# Comparing nanobody designs against a HicB-like antitoxin

The target is a HicB-like antitoxin domain-containing protein from Paenibacillaceae.

Target sequence: MKKEYCFPAVLDFTGRHIAITFPDLDEALSQADSVEQALQRASDVLRLTLESRMDDNEPIPTPTPLQLIELAAGQRTILVTCSLNEKIKYDKKTLTLPHDLNVAAEAAGINFSQILQRALREELEQQ

Starting nanobody: EVQLVESGGGLVKPGGSLRLSCAASGFTFSDDLMAWFRQAPGKEREFVSAILDDGIASYVDSVKGRFTISRDNAKNSLYLQMNSLRAEDTAVYYCAAGSFASRDPNFFDYWGQGTLVTVSS

This is the structural model for those sequences.
């Protein structure tokens, strides 16, 4: 399942290169020689940073709204998006069910987890 | 020929400090993003810190507040000041250079030979 992410980036035009930083992702850093390159590199750095955090089970913060980003002279913000495949996290639940139902379901080779997941998804879609 | 040569590694007790240096030659140091990576025994090389040509820097969370990256473009040198060292900081530390920041080491063009840091009682 893919999920879209959108984070603000700050472009700093005061140096020899355009510096690219992410207020919400301290390690996400790059530089570029043109605005076109900066847009591409910002997208790449965002994707790589989020992938690395997910692989290491590190938190993904809520993006800071654009209007709250403080800028110095020579800085501009852009919104950067990327799509990532999310890893499915599984939980265990201990449940009870009637004995005769359990025996019949086991004899029929029913996958309890798959049935439960399907039923829960259908119930949630009705809401 | 491009060369990156690390120095300053050694043995230190937990809570101690070390300063790593990386001398660069054979390219235009001030145009490159510089980084430190480290590789603990049995682990993959991991990102530690990076610094842009204008001094803007980033750090992996586990070293924030303890490590400081800096560069001296006039001397073609990169530094890593490591304070409050912990056993988990034990690794070979590598200097790297590239045009593009990434936690993925494959995006860095040049690498040093590494310098060993051992943090042990």
């Amino acid at each position: 399942m893919k999920k879209e992410y959108c984070f603000p980036a700050v472009l700093d035009f005061t140096g020899r290169h355009i510096a690219i930083t992410f207020p919400d992702l301290d390690e996400a850093l790059s530089q570029a020689d043109s605005v076109e390159q900066a847009l591409q590199r910002a997208s790449d750095v965002l994707r790589l940073t989020l992938e690395s955090r997910m692989d290491d089970n590190e938190p993904i913060p809520t993006p800071t709204p654009l209007q709250l980003i403080e800028l110095a002279a020579g800085q501009r913000t852009i919104l950067v998006t990327c799509s990532l495949n999310e890893k499915i996290k599984y939980d265990k639940k201990t449940l009870t069910l009637p004995h005769d139902l359990n025996v019949a379901a086991e004899a029929a080779g029913i996958n309890f987890s798959q049935i439960l997941q399907r039923a829960l998804r259908e119930e949630l879609e009705q809401q | 020929e491009v060369q990156l040569v690390e120095s300053g590694g050694g043995l230190v007790k937990p809570g101690g400090s070390l300063r790593l240096s990386c001398a660069a030659s054979g390219f235009t140091f001030s145009d490159d993003l510089m980084a430190w990576f480290r590789q603990a025994p049995g682990k993959e090389r991991e990102f530690v810190s990076a610094i842009l040509d204008d001094g803007i820097a980033s750090y992996v969370d586990s070293v924030k507040g303890r490590f400081t990256i800096s560069r001296d473009n006039a001397k073609n040198s990169l530094y890593l000041q490591m304070n409050s060292l912990r056993a988990e900081d034990t690794a070979v530390y590598y200097c790297a250079a590239g045009s593009f920041a990434s936690r993925d080491p494959n995006f860095f063009d040049y690498w040093g030979q590494g310098t060993l840091v051992t943090v042990s009682s």

Every structure and binding outcome described here is predicted by computation, not measured.

## 1. L52F/I56D

What does L52F/I56D do in CDR2? The design ranks far worse than the start. L52 nestles against target A19, L29, S30 and Q31, while I56 grazes the same patch. Extra bulk or charge may suit this largely nonpolar spot poorly, but no reliable complex is predicted.

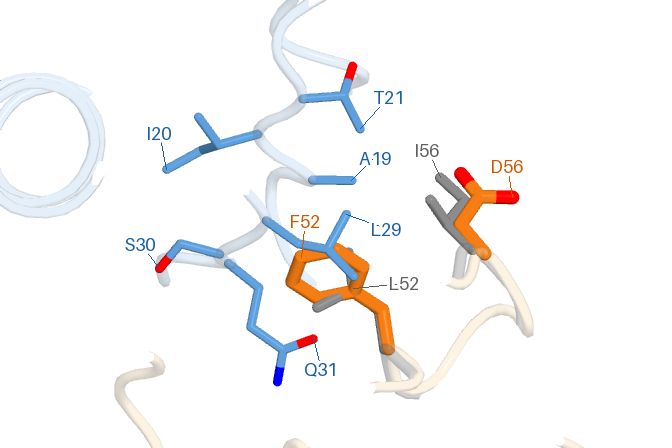
L52F/I56D laid onto the earlier pose near target A19, L29 and Q31, with old side chains gray, new ones orange and target residues blue. The close-ups each come from a single predicted structure, whose polar contacts are dashed; some don't hold up in repeat predictions, and the text doesn't count them.

## 2. D31S/L52F

What if L52F comes with D31S in CDR1? This also ranks far worse, with no dependable pose. Serine cannot keep D31's salt bridge to target R16, though the shared L52F is also a suspect.

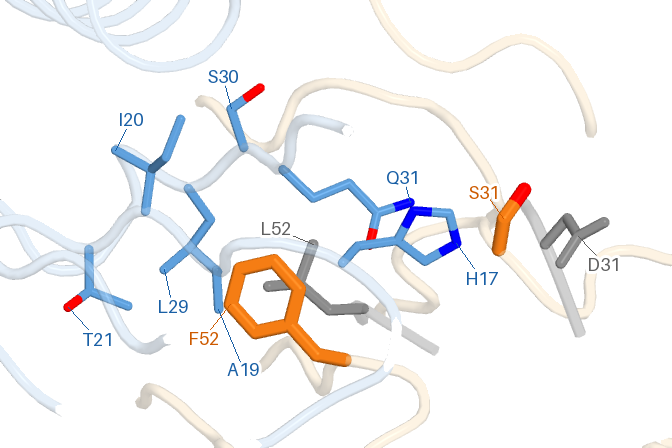
D31S/L52F beside target H17, A19, L29 and Q31.

## 3. D31W/R103Y

How does D31W/R103Y fare? It underperforms the start in silico. D31 pairs with target R16, and R103 in CDR3 with target E27. Neutral aromatics cannot form these salt bridges, which may be why the binder's placement becomes uncertain.

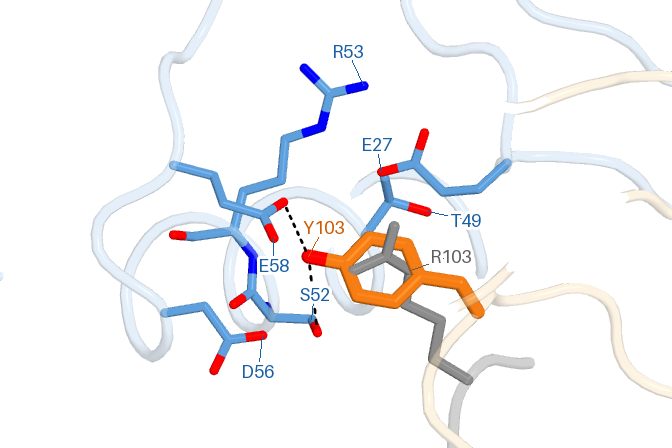
R103Y near target E27, R53 and E58.

## 4. S30D/I51D

What follows from adding aspartates with S30D/I51D? The pair is expected to reduce affinity sharply. Binder S30 originally hydrogen-bonds to target R16, whereas I51 has no lasting target contact. No clear pose emerges, perhaps because a charge at 51 disturbs CDR2's own packing.

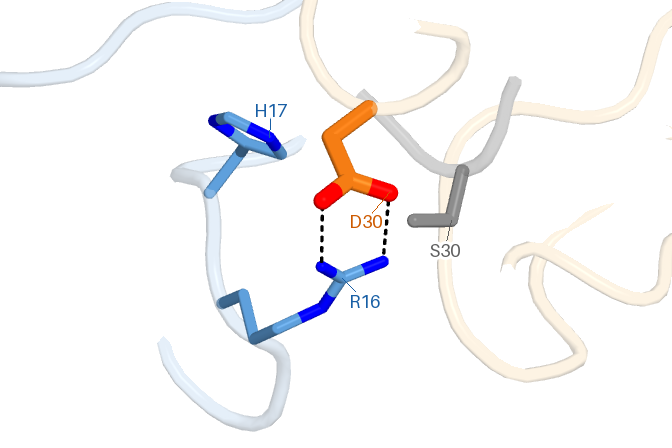
S30D next to target R16 and H17.

## 5. D31Q/L52Y

Where does D31Q/L52Y rank? Far worse than the start, and without a trustworthy pose. Glutamine removes the charge facing target R16, and tyrosine, like phenylalanine, may crowd the site leucine fills.

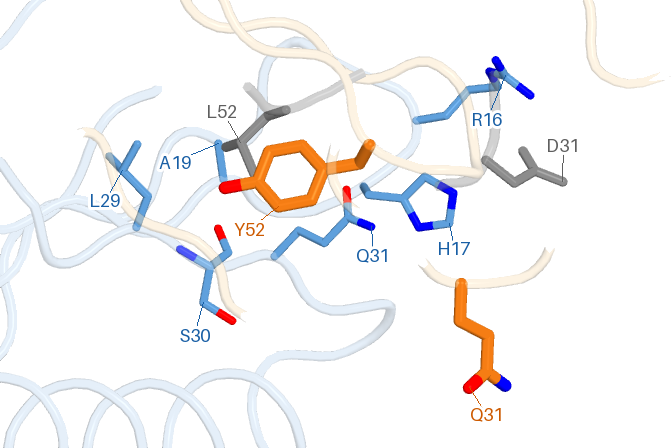
D31Q/L52Y with target R16, A19, L29 and Q31.

## 6. I51E/D53N

How does CDR2 take I51E/D53N? The design ranks worse, and its docking is unresolved. D53 hydrogen-bonds to target H17 and, through a backbone contact, Q31. Asparagine could alter that bonding, or an acid at 51 could again unsettle the loop.

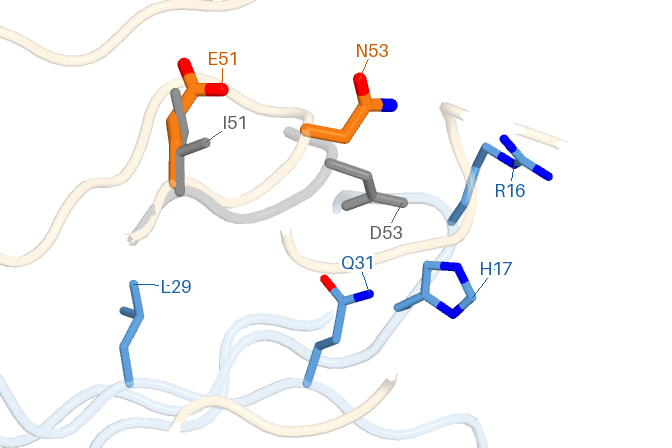
I51E/D53N laid onto the earlier pose near target H17 and Q31.

## 7. S99Y/R103N

What happens with S99Y/R103N in CDR3? It ranks about level with the start, which remains the current lead. Y99 gains a backbone hydrogen bond with target S30, and N103 rests against target S52. The salt bridge to target E27 goes, as does binder K64's packing against target D26, so gains and losses may cancel.

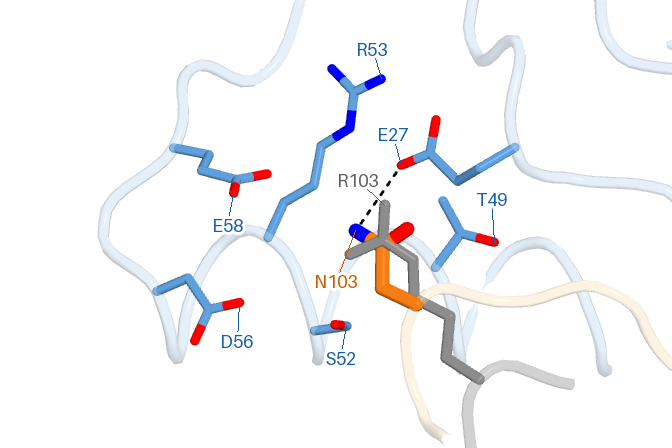
R103N among target E27, S52 and R53.

## 8. L52G/S102W

Does L52G/S102W change predicted binding? It is expected to reduce affinity. Glycine removes L52's nonpolar contact surface, while tryptophan adds bulk where S102 only brushes target L48. With no credible pose, either could be responsible.

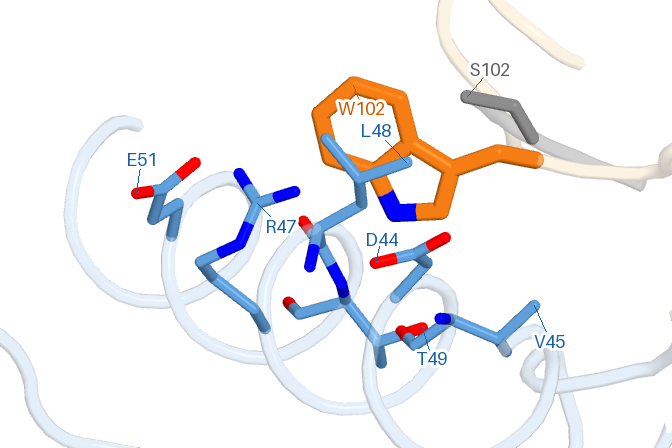
S102W laid onto the earlier pose by target D44, V45 and L48.

## 9. I56F/F100D

And I56F/F100D? It underperforms the current lead in silico, with no settled pose. F100 lies against target R41. Aspartate might seem a natural partner for arginine, but the ring's packing may matter more, or F56 may fit poorly.

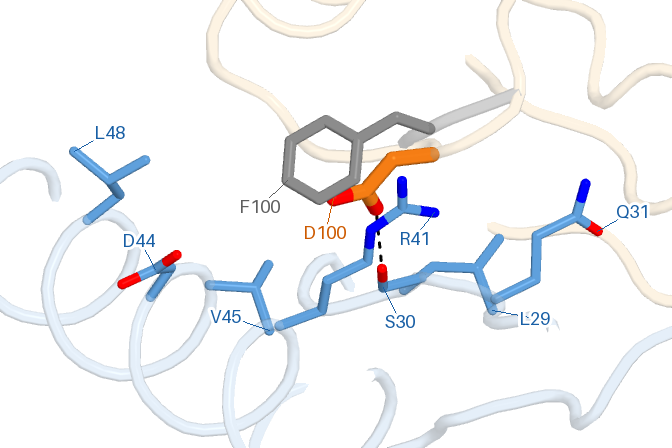
F100D facing target R41, D44, V45 and L48.

## 10. R103N/F107P

How does R103N/F107P compare? It ranks better and becomes the current lead. R103's salt bridge to target E27 and F107's light touch on target L48 disappear, and neither replacement makes steady contact. The binder shifts, bringing its F47 against target D26 and its I56 against target D12, while D31 loses its bridge to target R16. These mixed changes do not readily explain the gain.

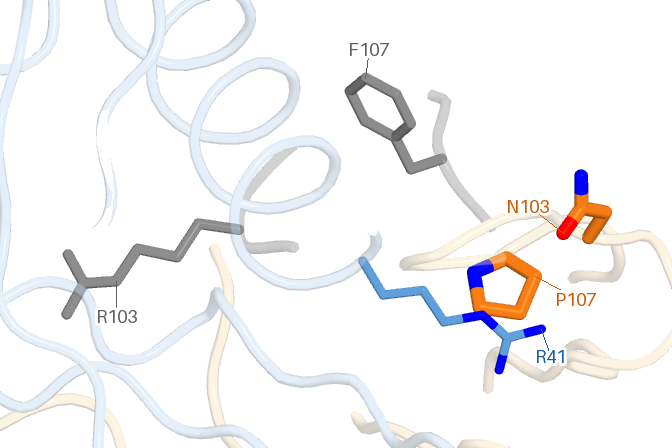
R103N/F107P with target R41, the old binder laid onto the new pose.

## 11. D31L/D32Q

What does D31L/D32Q do to this new lead? The design ranks far worse and has no convincing pose. Leucine cannot reproduce D31's hydrogen bond to target H17, and D32 only skims target Q31. Lost polar bonding or CDR1 charge may be the cause.

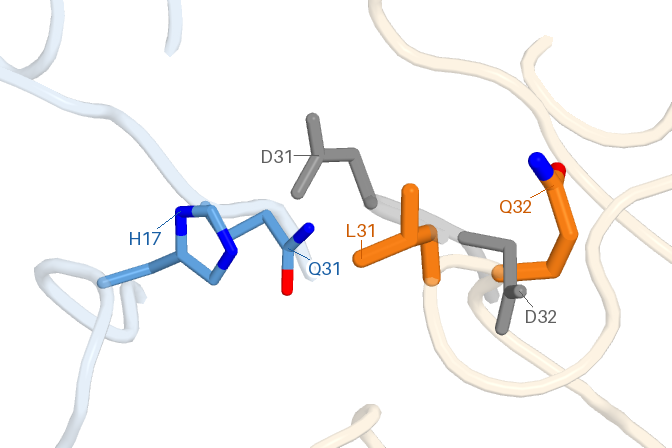
D31L/D32Q beside target H17 and Q31.

## 12. F100Y/N103Q

What about the conservative substitutions F100Y/N103Q? They are expected to reduce affinity greatly. In the current lead, F100 leans on target S30 and Q31 and shares a backbone hydrogen bond with target R41, while N103 has no steady partner. The variant cannot be placed reliably, leaving the cause unclear.

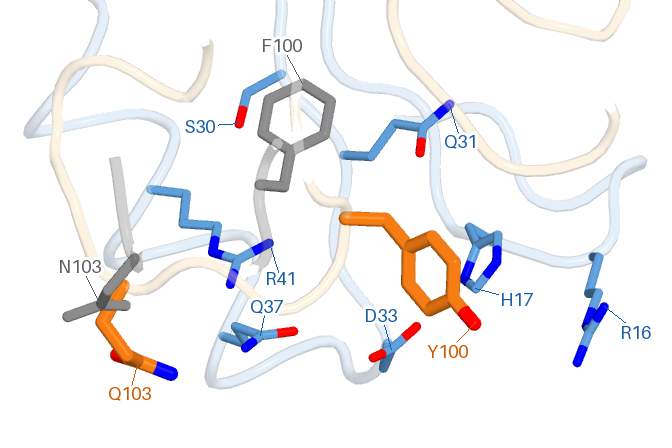
F100Y/N103Q near target S30, Q31 and R41.

## 13. D54T/I56R

Does a more positive CDR2, through D54T/I56R, alter the ranking? It ranks worse, with an uncertain pose. D54 is peripheral, but I56 sits against target D12 and A19. Arginine could in principle pair with that aspartate, yet compact nonpolar packing may serve better.

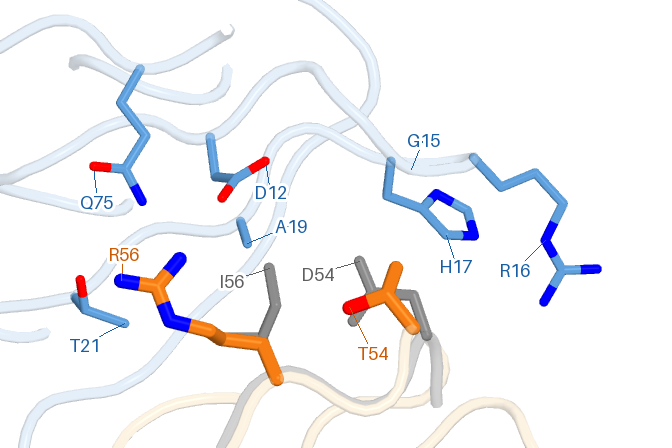
D54T/I56R laid onto the earlier pose near target D12, H17 and A19.

## 14. N103R/D104K

What of a more positive CDR3, through N103R/D104K? It outperforms the current lead in silico and replaces it. The restored R103 forms a salt bridge with target D26 and lies along target E27. Where D104 merely grazed target L48, K104 meets target S52 and pairs with target D56. The pose shifts, adding CDR1 backbone hydrogen bonds with target H17 and Q31. Matching the acidic surface plausibly helps, though neither substitution is tested alone.

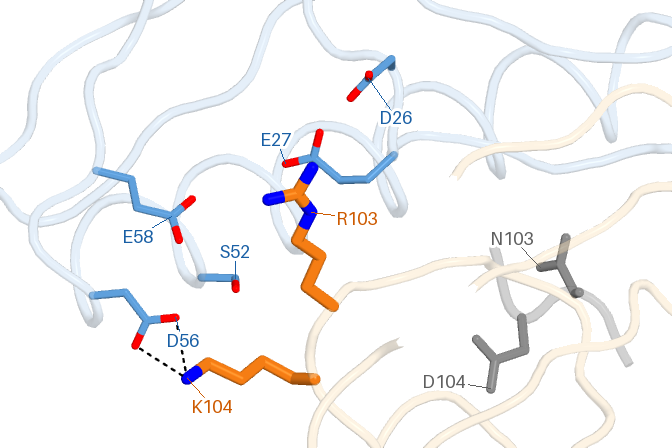
N103R/D104K with target D26, E27 and D56, the old binder laid onto the new pose.

## 15. S99K/F100Y

How does S99K/F100Y perform? It ranks far better and is carried forward. K99 keeps the backbone hydrogen bond with target S30 and adds packing against target R41. Y100 retains the ring's contacts with target R41, D44, V45 and L48, and gains a hydrogen bond to D44, presumably through its hydroxyl. F100Y also appears in the poorly ranked design 12, so any benefit probably depends on the pose and neighboring residues.

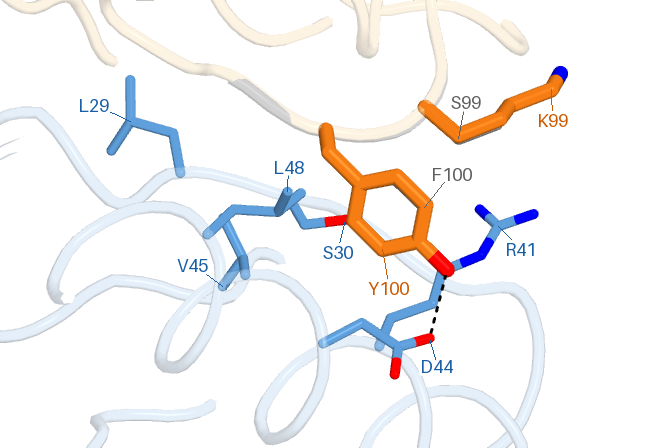
S99K/F100Y against target S30, R41, D44 and L48.

## 16. K99D/Y100F

What results from K99D/Y100F? It underperforms heavily in silico, so the current lead stands. D99 makes no lasting contact, and F100 leaves the target helix for target S30 and Q31. As the pose shifts, binder S30 loses its hydrogen bonds. Phenylalanine occupies the helix site in design 14, which suggests that aspartate at 99 contributes to the displacement.

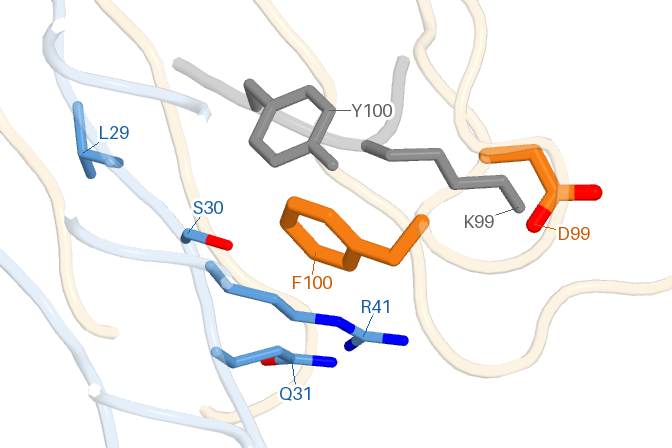
K99D/Y100F near target S30, Q31 and R41, the old binder laid onto the new pose.

## What the predictions favor

Design 15 is the best overall. It differs from the start by S99K/F100Y/D104K/F107P and ranks far better.

Final nanobody: EVQLVESGGGLVKPGGSLRLSCAASGFTFSDDLMAWFRQAPGKEREFVSAILDDGIASYVDSVKGRFTISRDNAKNSLYLQMNSLRAEDTAVYYCAAGKYASRKPNPFDYWGQGTLVTVSS

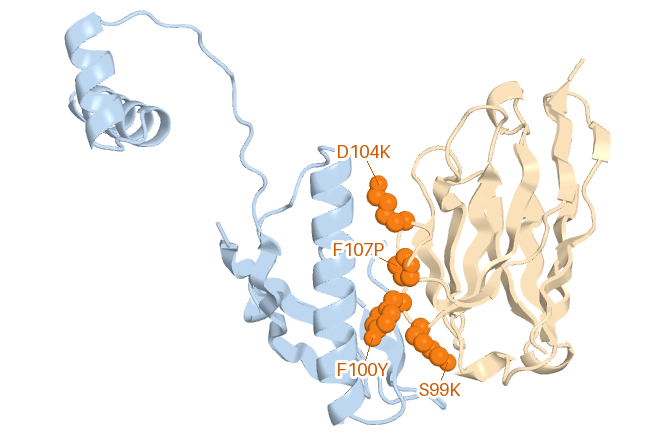
The final complex, with the target pale blue, the binder pale orange and side chains that differ from the start as orange spheres.

In CDR3, the predictions favor an aromatic ring with a hydrogen-bond donor, Y100, on the target helix spanning R41 to L48, with the long K99 side chain alongside. They also favor positive charges: R103 for target D26, E27 and E58, and K104 for target D56. P107 contacts target L48. These substitutions arrive in pairs, so their individual contributions remain uncertain.

Along the target's strands, the models prefer medium-sized aliphatic side chains, with L52 against target A19 and L29, and I56 against target T21. Polar binder residues S30, D31 and D53 engage the patch formed by target R16, H17 and Q31, while framework K64 pairs with target D26.

The lower-ranked pairs argue against aromatics or glycine at binder position 52, acids at 51, 99 or 100, charged or aromatic residues at 56, and replacing D31.